# Editing a minibinder against 6-carboxy-5,6,7,8-tetrahydropterin synthase

The target is 6-carboxy-5,6,7,8-tetrahydropterin synthase from Bacillales.

Target sequence: MKQKYHLVKHFWIACAHRVPNAGKCDRIHGHNYKVTFCIEGSKLDDKGMLIDFRDVKHSIEDKYDHYLLNDFPEFDVDQGGSAPSTEKVAEVFYSIIKDLCLMKINQPKVKWVEVQETNEVFVRYSEELEN

Starting minibinder: GVELEDIEYDPEEKEAVLTFRNDDGNKYVAIFLVKKEDGKIRIYTSVFPADGSDISEEDKDEIFELSDEYRDEIVDELLNN

Structure prediction before any mutation:
């Protein structure tokens, strides 16, 4: 029976996004997002970790914390991105963590990312290859 | 804990709605949205209360766990119908 390790951790980031306002100046709306991720794998690195939680946190926090999400291409419809709904935020954060995992020799894999925008609404993103 | 009460599929919208109830009678919803793009199946699961109540971390985690037990069935039903 193969043993799998799981890393489930969270961090908070403060982001803003622009909300269309019916032909008036767009409104800027701020959120504290709770970001939770699940990474799994069968092999630890040479420090005994699946991945360093601080690297995961910083890969997202350093880019987006205290910024307007709409200014980034992935959240800018005019540049081929999507408006920063909670679903899209979860998807983008998943992709960043996935890329970070792909760089690790011990090959951890991100299973899902969960984003909480309010006290009451939680969105998880996951994906599978189509085969 | 929480218990699943109902699953409704909407293959046209590629959505499934799961309804849960906890021991106190509070009602919660998990909504799956499934998209098939770029050789991937993208799965978005939203969990929220149906009755305006708060949701505990324990109940939220249990709802995601129970919902995940139906993930393969949900994906098959939404994409192959």
């Amino acid at each position: 029976m193969k043993q799998k390790y799981h890393l489930v951790k969270h961090f908070w980031i403060a982001c803003a996004h622009r909300v269309p306002n019916a032909g008036k100046c767009d409104r800027i709306h701020g959120h504290n997002y709770k970001v939770t991720f699940c990474i799994e794998g069968s092999k630890l690195d040479d420090k005994g970790m699946l991945i360093d939680f601080r690297d995961v946190k910083h890969s997202i926090e350093d880019k987006y914390d205290h910024y307007l999400l709409n200014d980034f291409p992935e959240f800018d419809v005019d540049q081929g991105g999507s408006a920063p709904s909670t679903e899209k935020v979860a998807e983008v954060f998943y992709s960043i963590i996935k890329d970070l995992c792909l760089m690790k020799i011990n090959q951890p894999k991100v299973k899902w990312v969960e984003v909480q925008e309010t006290n009451e609404v939680f969105v998880r993103y996951s994906e599978e290859l189509e085969n | 804990g929480v218990e699943l009460e109902d699953i409704e599929y909407d293959p046209e919208e590629k959505e499934a709605v799961l309804t849960f109830r906890n021991d106190d009678g509070n009602k919660y919803v998990a909504i799956f949205l499934v998209k098939k793009e770029d050789g991937k199946i993208r799965i978005y699961t939203s969990v929220f209360p149906a009755d305006g109540s708060d949701i505990s971390e324990e109940d939220k985690d249990e709802i995601f766990e129970l919902s995940d037990e139906y993930r393969d069935e949900i994906v098959d039903e939404l994409l192959n119908n």

Every structure and binding outcome here is a computed prediction, and none has been measured in the lab.

## 1. Binder positions 44 and 64

The first mutant has proline in place of Tyr44 and tyrosine in place of Phe64. Tyr44, on the binder's fourth strand, packs against the target's Glu87 and Tyr125 and hydrogen-bonds to its Glu91. Phe64, on the binder's helix, rests on target Phe122 and Arg124.

Predicted affinity is far lower, so the starting sequence remains the working design. No reliable pose emerges. Proline removes the aromatic ring and suits a strand poorly, but either edit could be responsible.

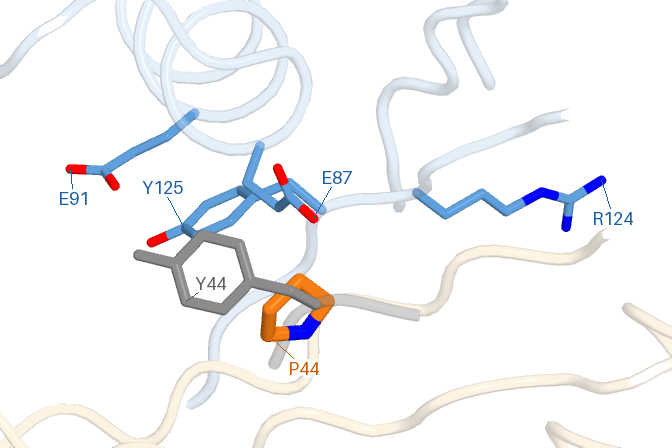
Proline in place of Tyr44, laid onto the earlier pose near target Glu87, Glu91 and Tyr125, with the old side chain gray, the new one orange and target residues blue. Only one of the repeated predictions is pictured each time, with dashes for its possible hydrogen bonds; only those that persist from model to model count as bonds in the text.

## 2. Binder positions 41 and 64

Valine in place of Ile41 accompanies tyrosine in place of Phe64. Ile41, on the fourth strand, makes a backbone hydrogen bond with target Glu128.

The result is a large predicted loss, again with no dependable pose. Valine normally sits well in a strand, so suspicion falls on the tyrosine shared with the first mutant, though this pair cannot settle it.

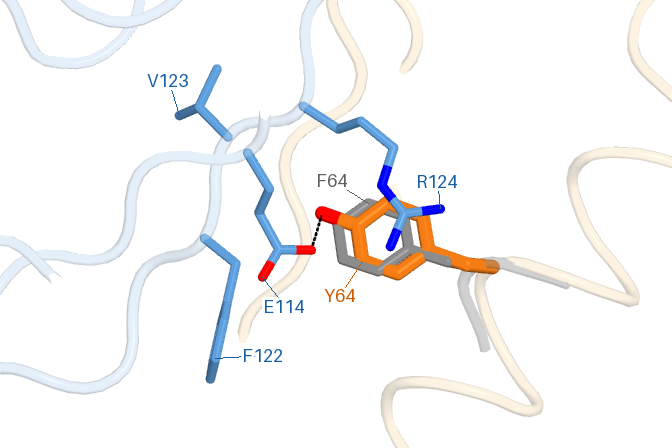
Tyrosine in place of Phe64, with target Glu114, Phe122 and Arg124.

## 3. Binder positions 40 and 43

This mutant puts methionine in place of Lys40 and valine in place of Ile43, both on the fourth strand. Lys40 forms a salt bridge with target Glu127 but also lies near the target's positive Lys98. Ile43 pairs its backbone with target Ser126 and packs on Glu128.

It ranks lower than the working design. Met40 lies against target Glu127, Glu128 and Leu129 without a salt bridge, while Val43 keeps only the backbone bond. Binder Ile41 gains packing on Glu128, but binder Arg71 loses it, and binder Asp61 loses its salt bridge to target Arg124. The lost charge pairs may outweigh the new packing.

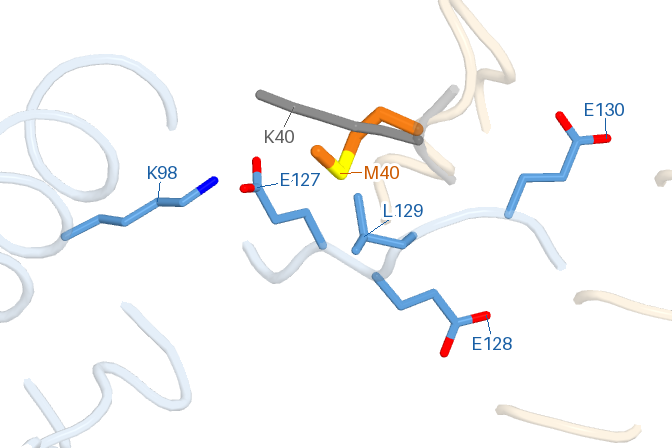
Methionine in place of Lys40, with target Lys98, Glu127, Glu128 and Leu129.

## 4. Binder position 43

The edit is glutamate in place of Ile43, the residue that meets target Ser126 and Glu128.

It is predicted to weaken binding sharply, and the binder finds no convincing placement. A likely reason is that a negative charge now occupies a hydrophobic position beside the target's acidic Glu128.

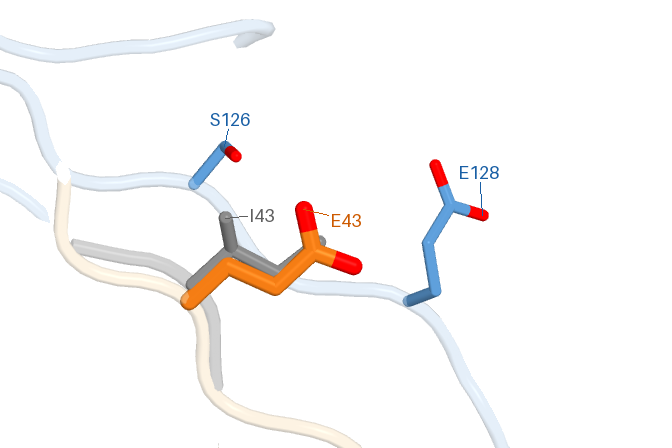
Glutamate in place of Ile43, with target Ser126 and Glu128.

## 5. Binder position 64

Now tyrosine in place of Phe64 is tested alone, adding just a hydroxyl to the ring that rests on target Phe122 and Arg124.

Predicted affinity falls steeply, with no trustworthy pose. The site may lack room or a hydrogen-bond partner for the hydroxyl. This edit could account for the first two losses by itself, so those mutants say little about Pro44 or Val41.

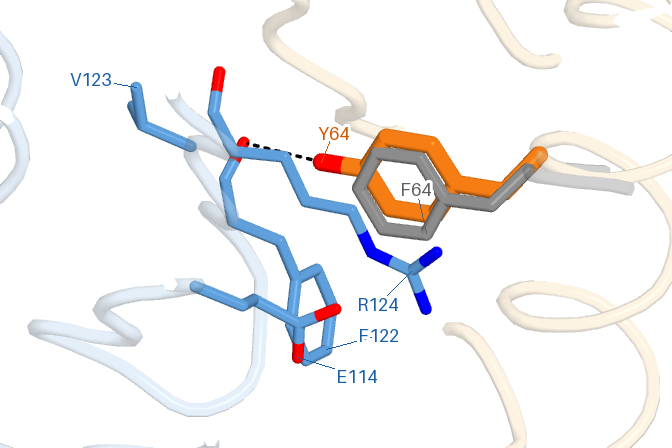
Tyrosine in place of Phe64, beside target Phe122, Val123 and Arg124.

## 6. Binder position 41

Here arginine goes in place of Ile41, which touches the target only through its backbone bond with Glu128.

The mutant shows a predicted loss. Arg41 keeps that bond and adds packing and salt bridges with target Glu128 and Glu130, while binder Arg71 stops packing on Glu128. The contacts do not readily explain the outcome. Perhaps exposed salt bridges repay too little for giving up isoleucine, a strong strand former.

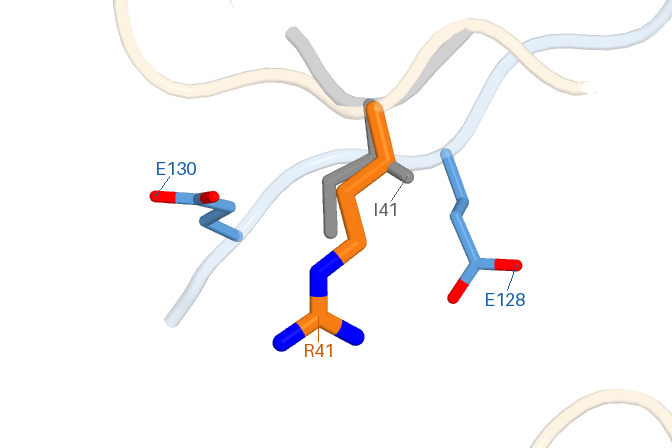
Arginine in place of Ile41, with target Glu128 and Glu130.

## 7. Binder position 71

This mutant carries alanine in place of Arg71. From the binder's helix, the arginine hydrogen-bonds to target Ser126 and both packs and forms a salt bridge with Glu128.

Predicted affinity is lower. Ala71 makes no lasting contact with the target, and binder Lys40 also loses its packing on target Glu127. Arginine's reach and polar tip probably help fasten the helix to this target strand.

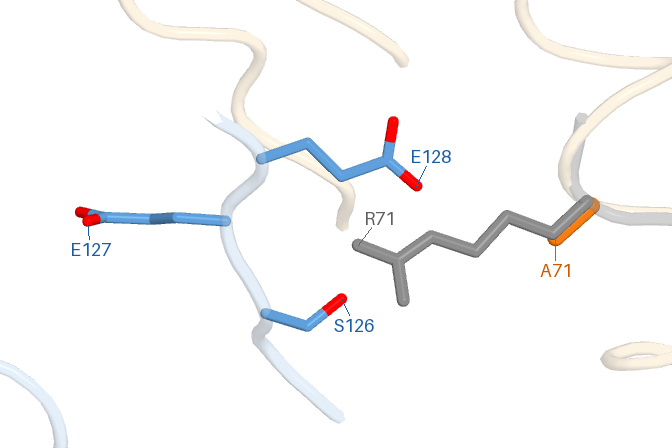
Alanine in place of Arg71, with target Ser126, Glu127 and Glu128.

## 8. Binder positions 44 and 45

Histidine in place of Tyr44 comes with lysine in place of Thr45. Tyr44 contacts target Glu87, Glu91 and Tyr125, and Thr45 pairs its backbone with target Arg124.

The pair ranks far lower and yields no settled pose. Histidine may be too short to reach Glu91, and lysine brings a positive charge near Arg124. The two effects cannot be separated here.

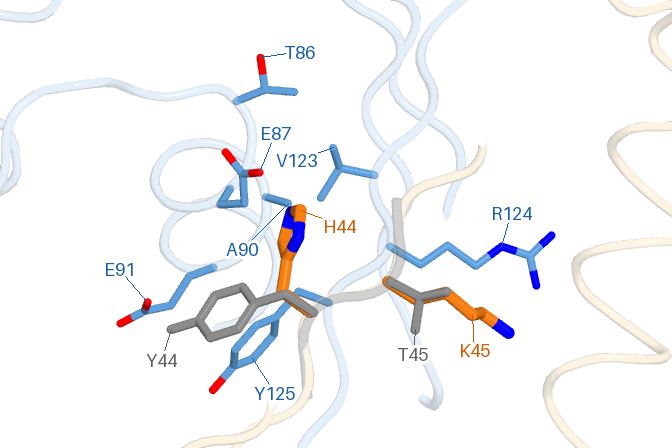
Histidine in place of Tyr44 and lysine in place of Thr45, laid onto the earlier pose near target Glu87, Glu91, Arg124 and Tyr125.

## 9. Binder position 45

The single edit is phenylalanine in place of Thr45, the strand residue whose backbone bonds to target Arg124.

A large predicted loss follows, and the complex cannot be modelled with confidence. Binder Phe64 already lies against Arg124, so a second ring may crowd a spot better suited to a compact side chain.

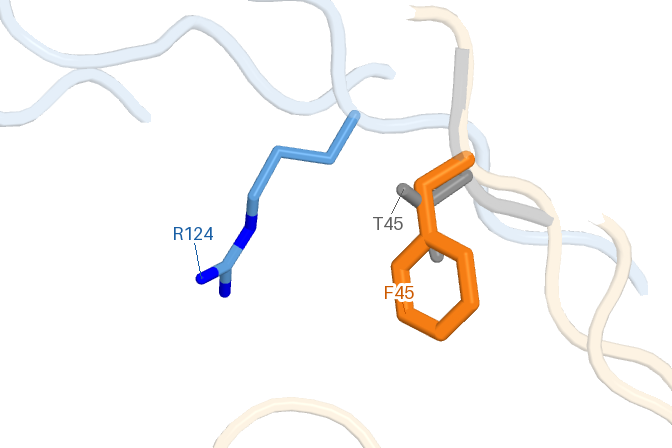
Phenylalanine in place of Thr45, with target Arg124.

## 10. Binder positions 36 and 40

This mutant has leucine in place of Lys36 and glutamate in place of Lys40. Lys36, on the third strand, forms a salt bridge with target Glu130, and Lys40 does the same with Glu127.

The edits are predicted to weaken binding greatly, leaving no reliable pose. Together they remove two positive charges and add a negative one facing an acidic stretch of the target. That mismatch is a plausible cause, though each edit's share is unknown.

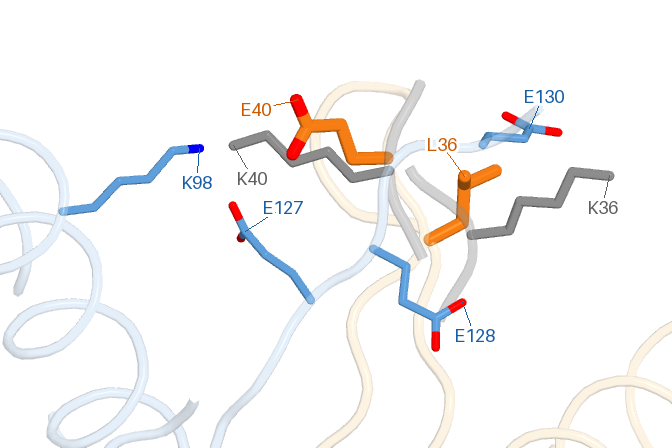
Glutamate in place of Lys40 and leucine in place of Lys36, laid onto the earlier pose near target Lys98, Glu127 and Glu130.

## 11. Binder positions 54 and 60

The edits are asparagine in place of Asp54 and methionine in place of Lys60. Asp54 sits in a loop near the target's similarly charged Glu120. Lys60, on the helix, packs on target Phe122 and Glu114, forms a salt bridge with Glu114, and lies near the positive Arg124.

Predicted affinity is much lower, and the placement is uncertain. Both edits remove a possible repulsion, but methionine also gives up the salt bridge, and Asp54 may help shape its own loop. Either cost could dominate.

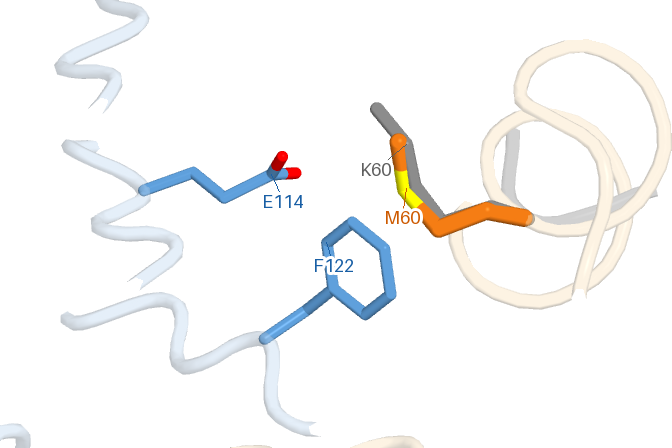
Methionine in place of Lys60, with target Glu114 and Phe122.

## 12. Binder position 42

Next comes lysine in place of Arg42, on the fourth strand. The arginine forms salt bridges with target Glu91 and Glu127, and it packs on and hydrogen-bonds to target Tyr125.

This is a predicted gain, and the mutant becomes the working design. Lys42 keeps only the Glu91 salt bridge and the Tyr125 packing. Binder Tyr44 now packs on Glu91, while binder Ile43 loses its packing on target Glu128. The slimmer lysine may let Tyr44 settle closer while preserving the positive charge.

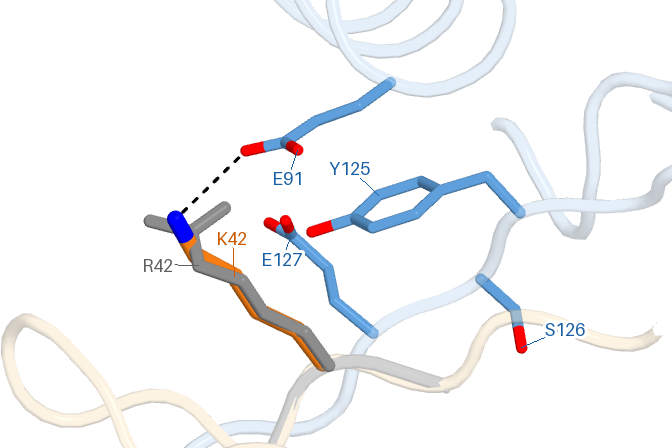
Lysine in place of Arg42, with target Glu91, Tyr125 and Glu127.

## 13. Binder positions 32 and 45

This mutant combines tryptophan in place of Phe32 with valine in place of Thr45. Phe32, on the third strand, has no consistent target contact, and Thr45 makes the backbone bond with target Arg124.

Predicted affinity is higher, and both edits join Lys42 in the working design. Val45 keeps the backbone bond and Trp32 stays clear of the target, so the contacts offer no explanation. Valine is a threonine-sized, more hydrophobic strand former, and tryptophan might improve the binder's internal packing. Neither can be credited alone.

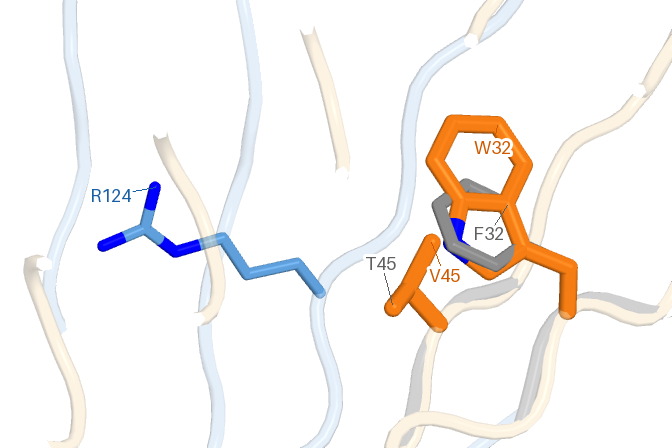
Valine in place of Thr45 and tryptophan in place of Phe32, with target Arg124.

## 14. Binder positions 44 and 45

Phenylalanine goes in place of Tyr44, and glutamate in place of Val45. Tyr44 packs on target Glu87, Glu91 and Tyr125 and hydrogen-bonds to Glu91, while Val45 pairs with target Arg124.

The mutant ranks below the working design. Phe44 retains the packing but cannot make the hydrogen bond. Glu45 keeps the backbone bond without gaining a salt bridge to Arg124. The missing hydroxyl, the unpaired charge or both could lie behind the loss.

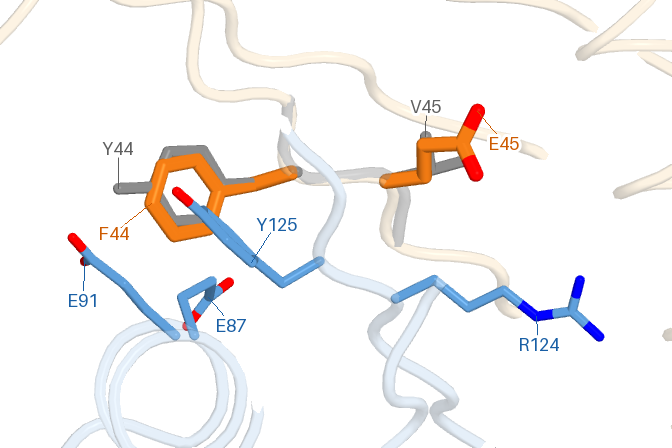
Phenylalanine in place of Tyr44 and glutamate in place of Val45, with target Glu87, Glu91, Arg124 and Tyr125.

## 15. Binder positions 42 and 47

Here isoleucine stands in place of Lys42 and also in place of Val47. Lys42 contacts target Glu91 and Tyr125, and Val47, farther along the strand, pairs its backbone with target Phe122.

The predicted loss is large. Ile42 still packs on Tyr125 but has no salt bridge to Glu91, and Ile47 keeps its backbone bond. Binder Tyr44 no longer packs on Glu91, and binder Phe48 loses contact with target Val121. Removing Glu91's positive partner is a likely cost, although extra bulk at position 47 may contribute.

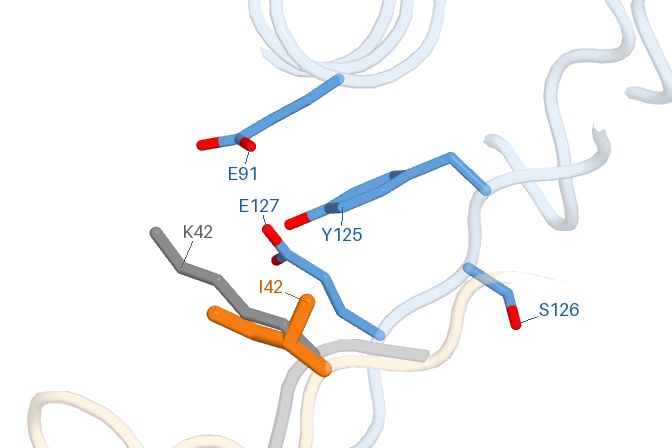
Isoleucine in place of Lys42, with target Glu91, Tyr125 and Glu127.

## 16. Binder position 29

The edit is glutamate in place of Val29, a third-strand residue with no persistent target contact.

It is predicted to strengthen binding, and Glu29 enters the working design. The glutamate makes no steady contact either, so the interface does not explain the gain. An indirect effect on the binder's own structure is possible.

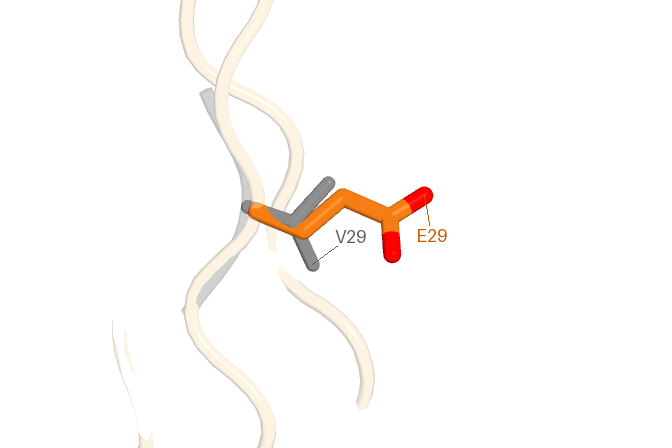
Glutamate in place of Val29, with no target residue near enough to draw.

## 17. Binder position 71

This mutant has leucine in place of Arg71, which hydrogen-bonds to target Ser126 and forms a salt bridge with Glu128.

Predicted affinity is lower, so the working design stays as it is. Leu71 packs on Glu128, as binder Ile41 now does too, but both polar interactions disappear. Taken with the alanine mutant, this suggests that packing cannot replace arginine's charge and hydrogen bonding.

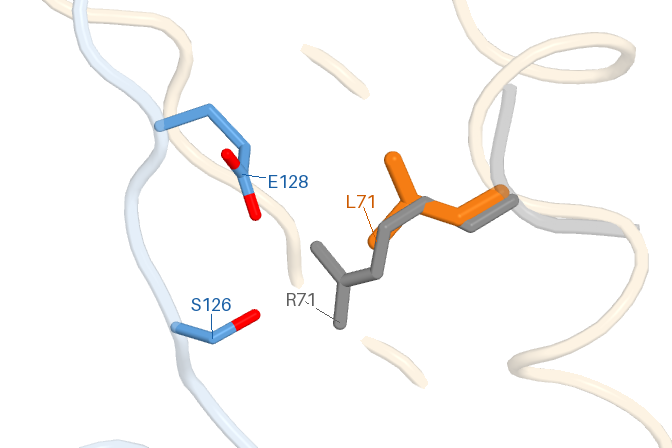
Leucine in place of Arg71, with target Ser126 and Glu128.

## The resulting design

The best design overall comes from mutant 16 and carries Glu29, Trp32, Lys42 and Val45. Its predicted affinity is far higher than that of the starting sequence, and its interface is modelled with confidence.

Final sequence: GVELEDIEYDPEEKEAVLTFRNDDGNKYEAIWLVKKEDGKIKIYVSVFPADGSDISEEDKDEIFELSDEYRDEIVDELLNN

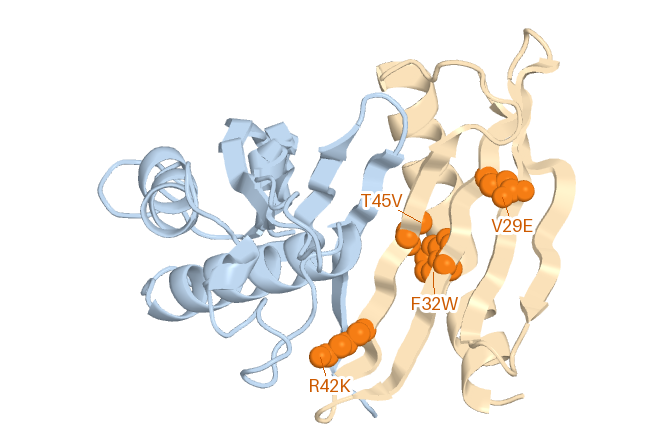
The whole final complex, with the target pale blue, the binder pale orange and the side chains that differ from the start as orange spheres.

## What this target wants from a binder

The predictions favor a binder that lays a strand alongside the target's own. Binder Gly39, Ile41, Ile43, Val45 and Val47 make backbone bonds with target Glu130, Glu128, Ser126, Arg124 and Phe122, respectively. Branched hydrophobic side chains suit this row, with isoleucine at 41 and 43 and something compact at 45.

The target's glutamates appear to want positive partners: Lys36 for Glu130, Lys40 for Glu127, Lys42 for Glu91, Lys60 for Glu114 and Arg71 for Glu128. The evidence is clearest at 71, and at 42 lysine ranks above arginine. Support for positions 36, 40 and 60 comes only from paired edits.

Two binder rings complete the favored pattern. Phe64 rests on target Glu114, Phe122 and Arg124, while Tyr44 packs on Tyr125 and Glu87 and offers its hydroxyl to Glu91, though Tyr44 is never edited alone. Glu29 and Trp32 make no steady target contact, but both arrive with predicted gains and are worth keeping.

The predictions argue most strongly against tyrosine at 64, glutamate at 43 and phenylalanine at 45, and also against alanine or leucine at 71. Extra salt bridges are no guarantee either, since arginine at 41 adds them and still lowers predicted affinity.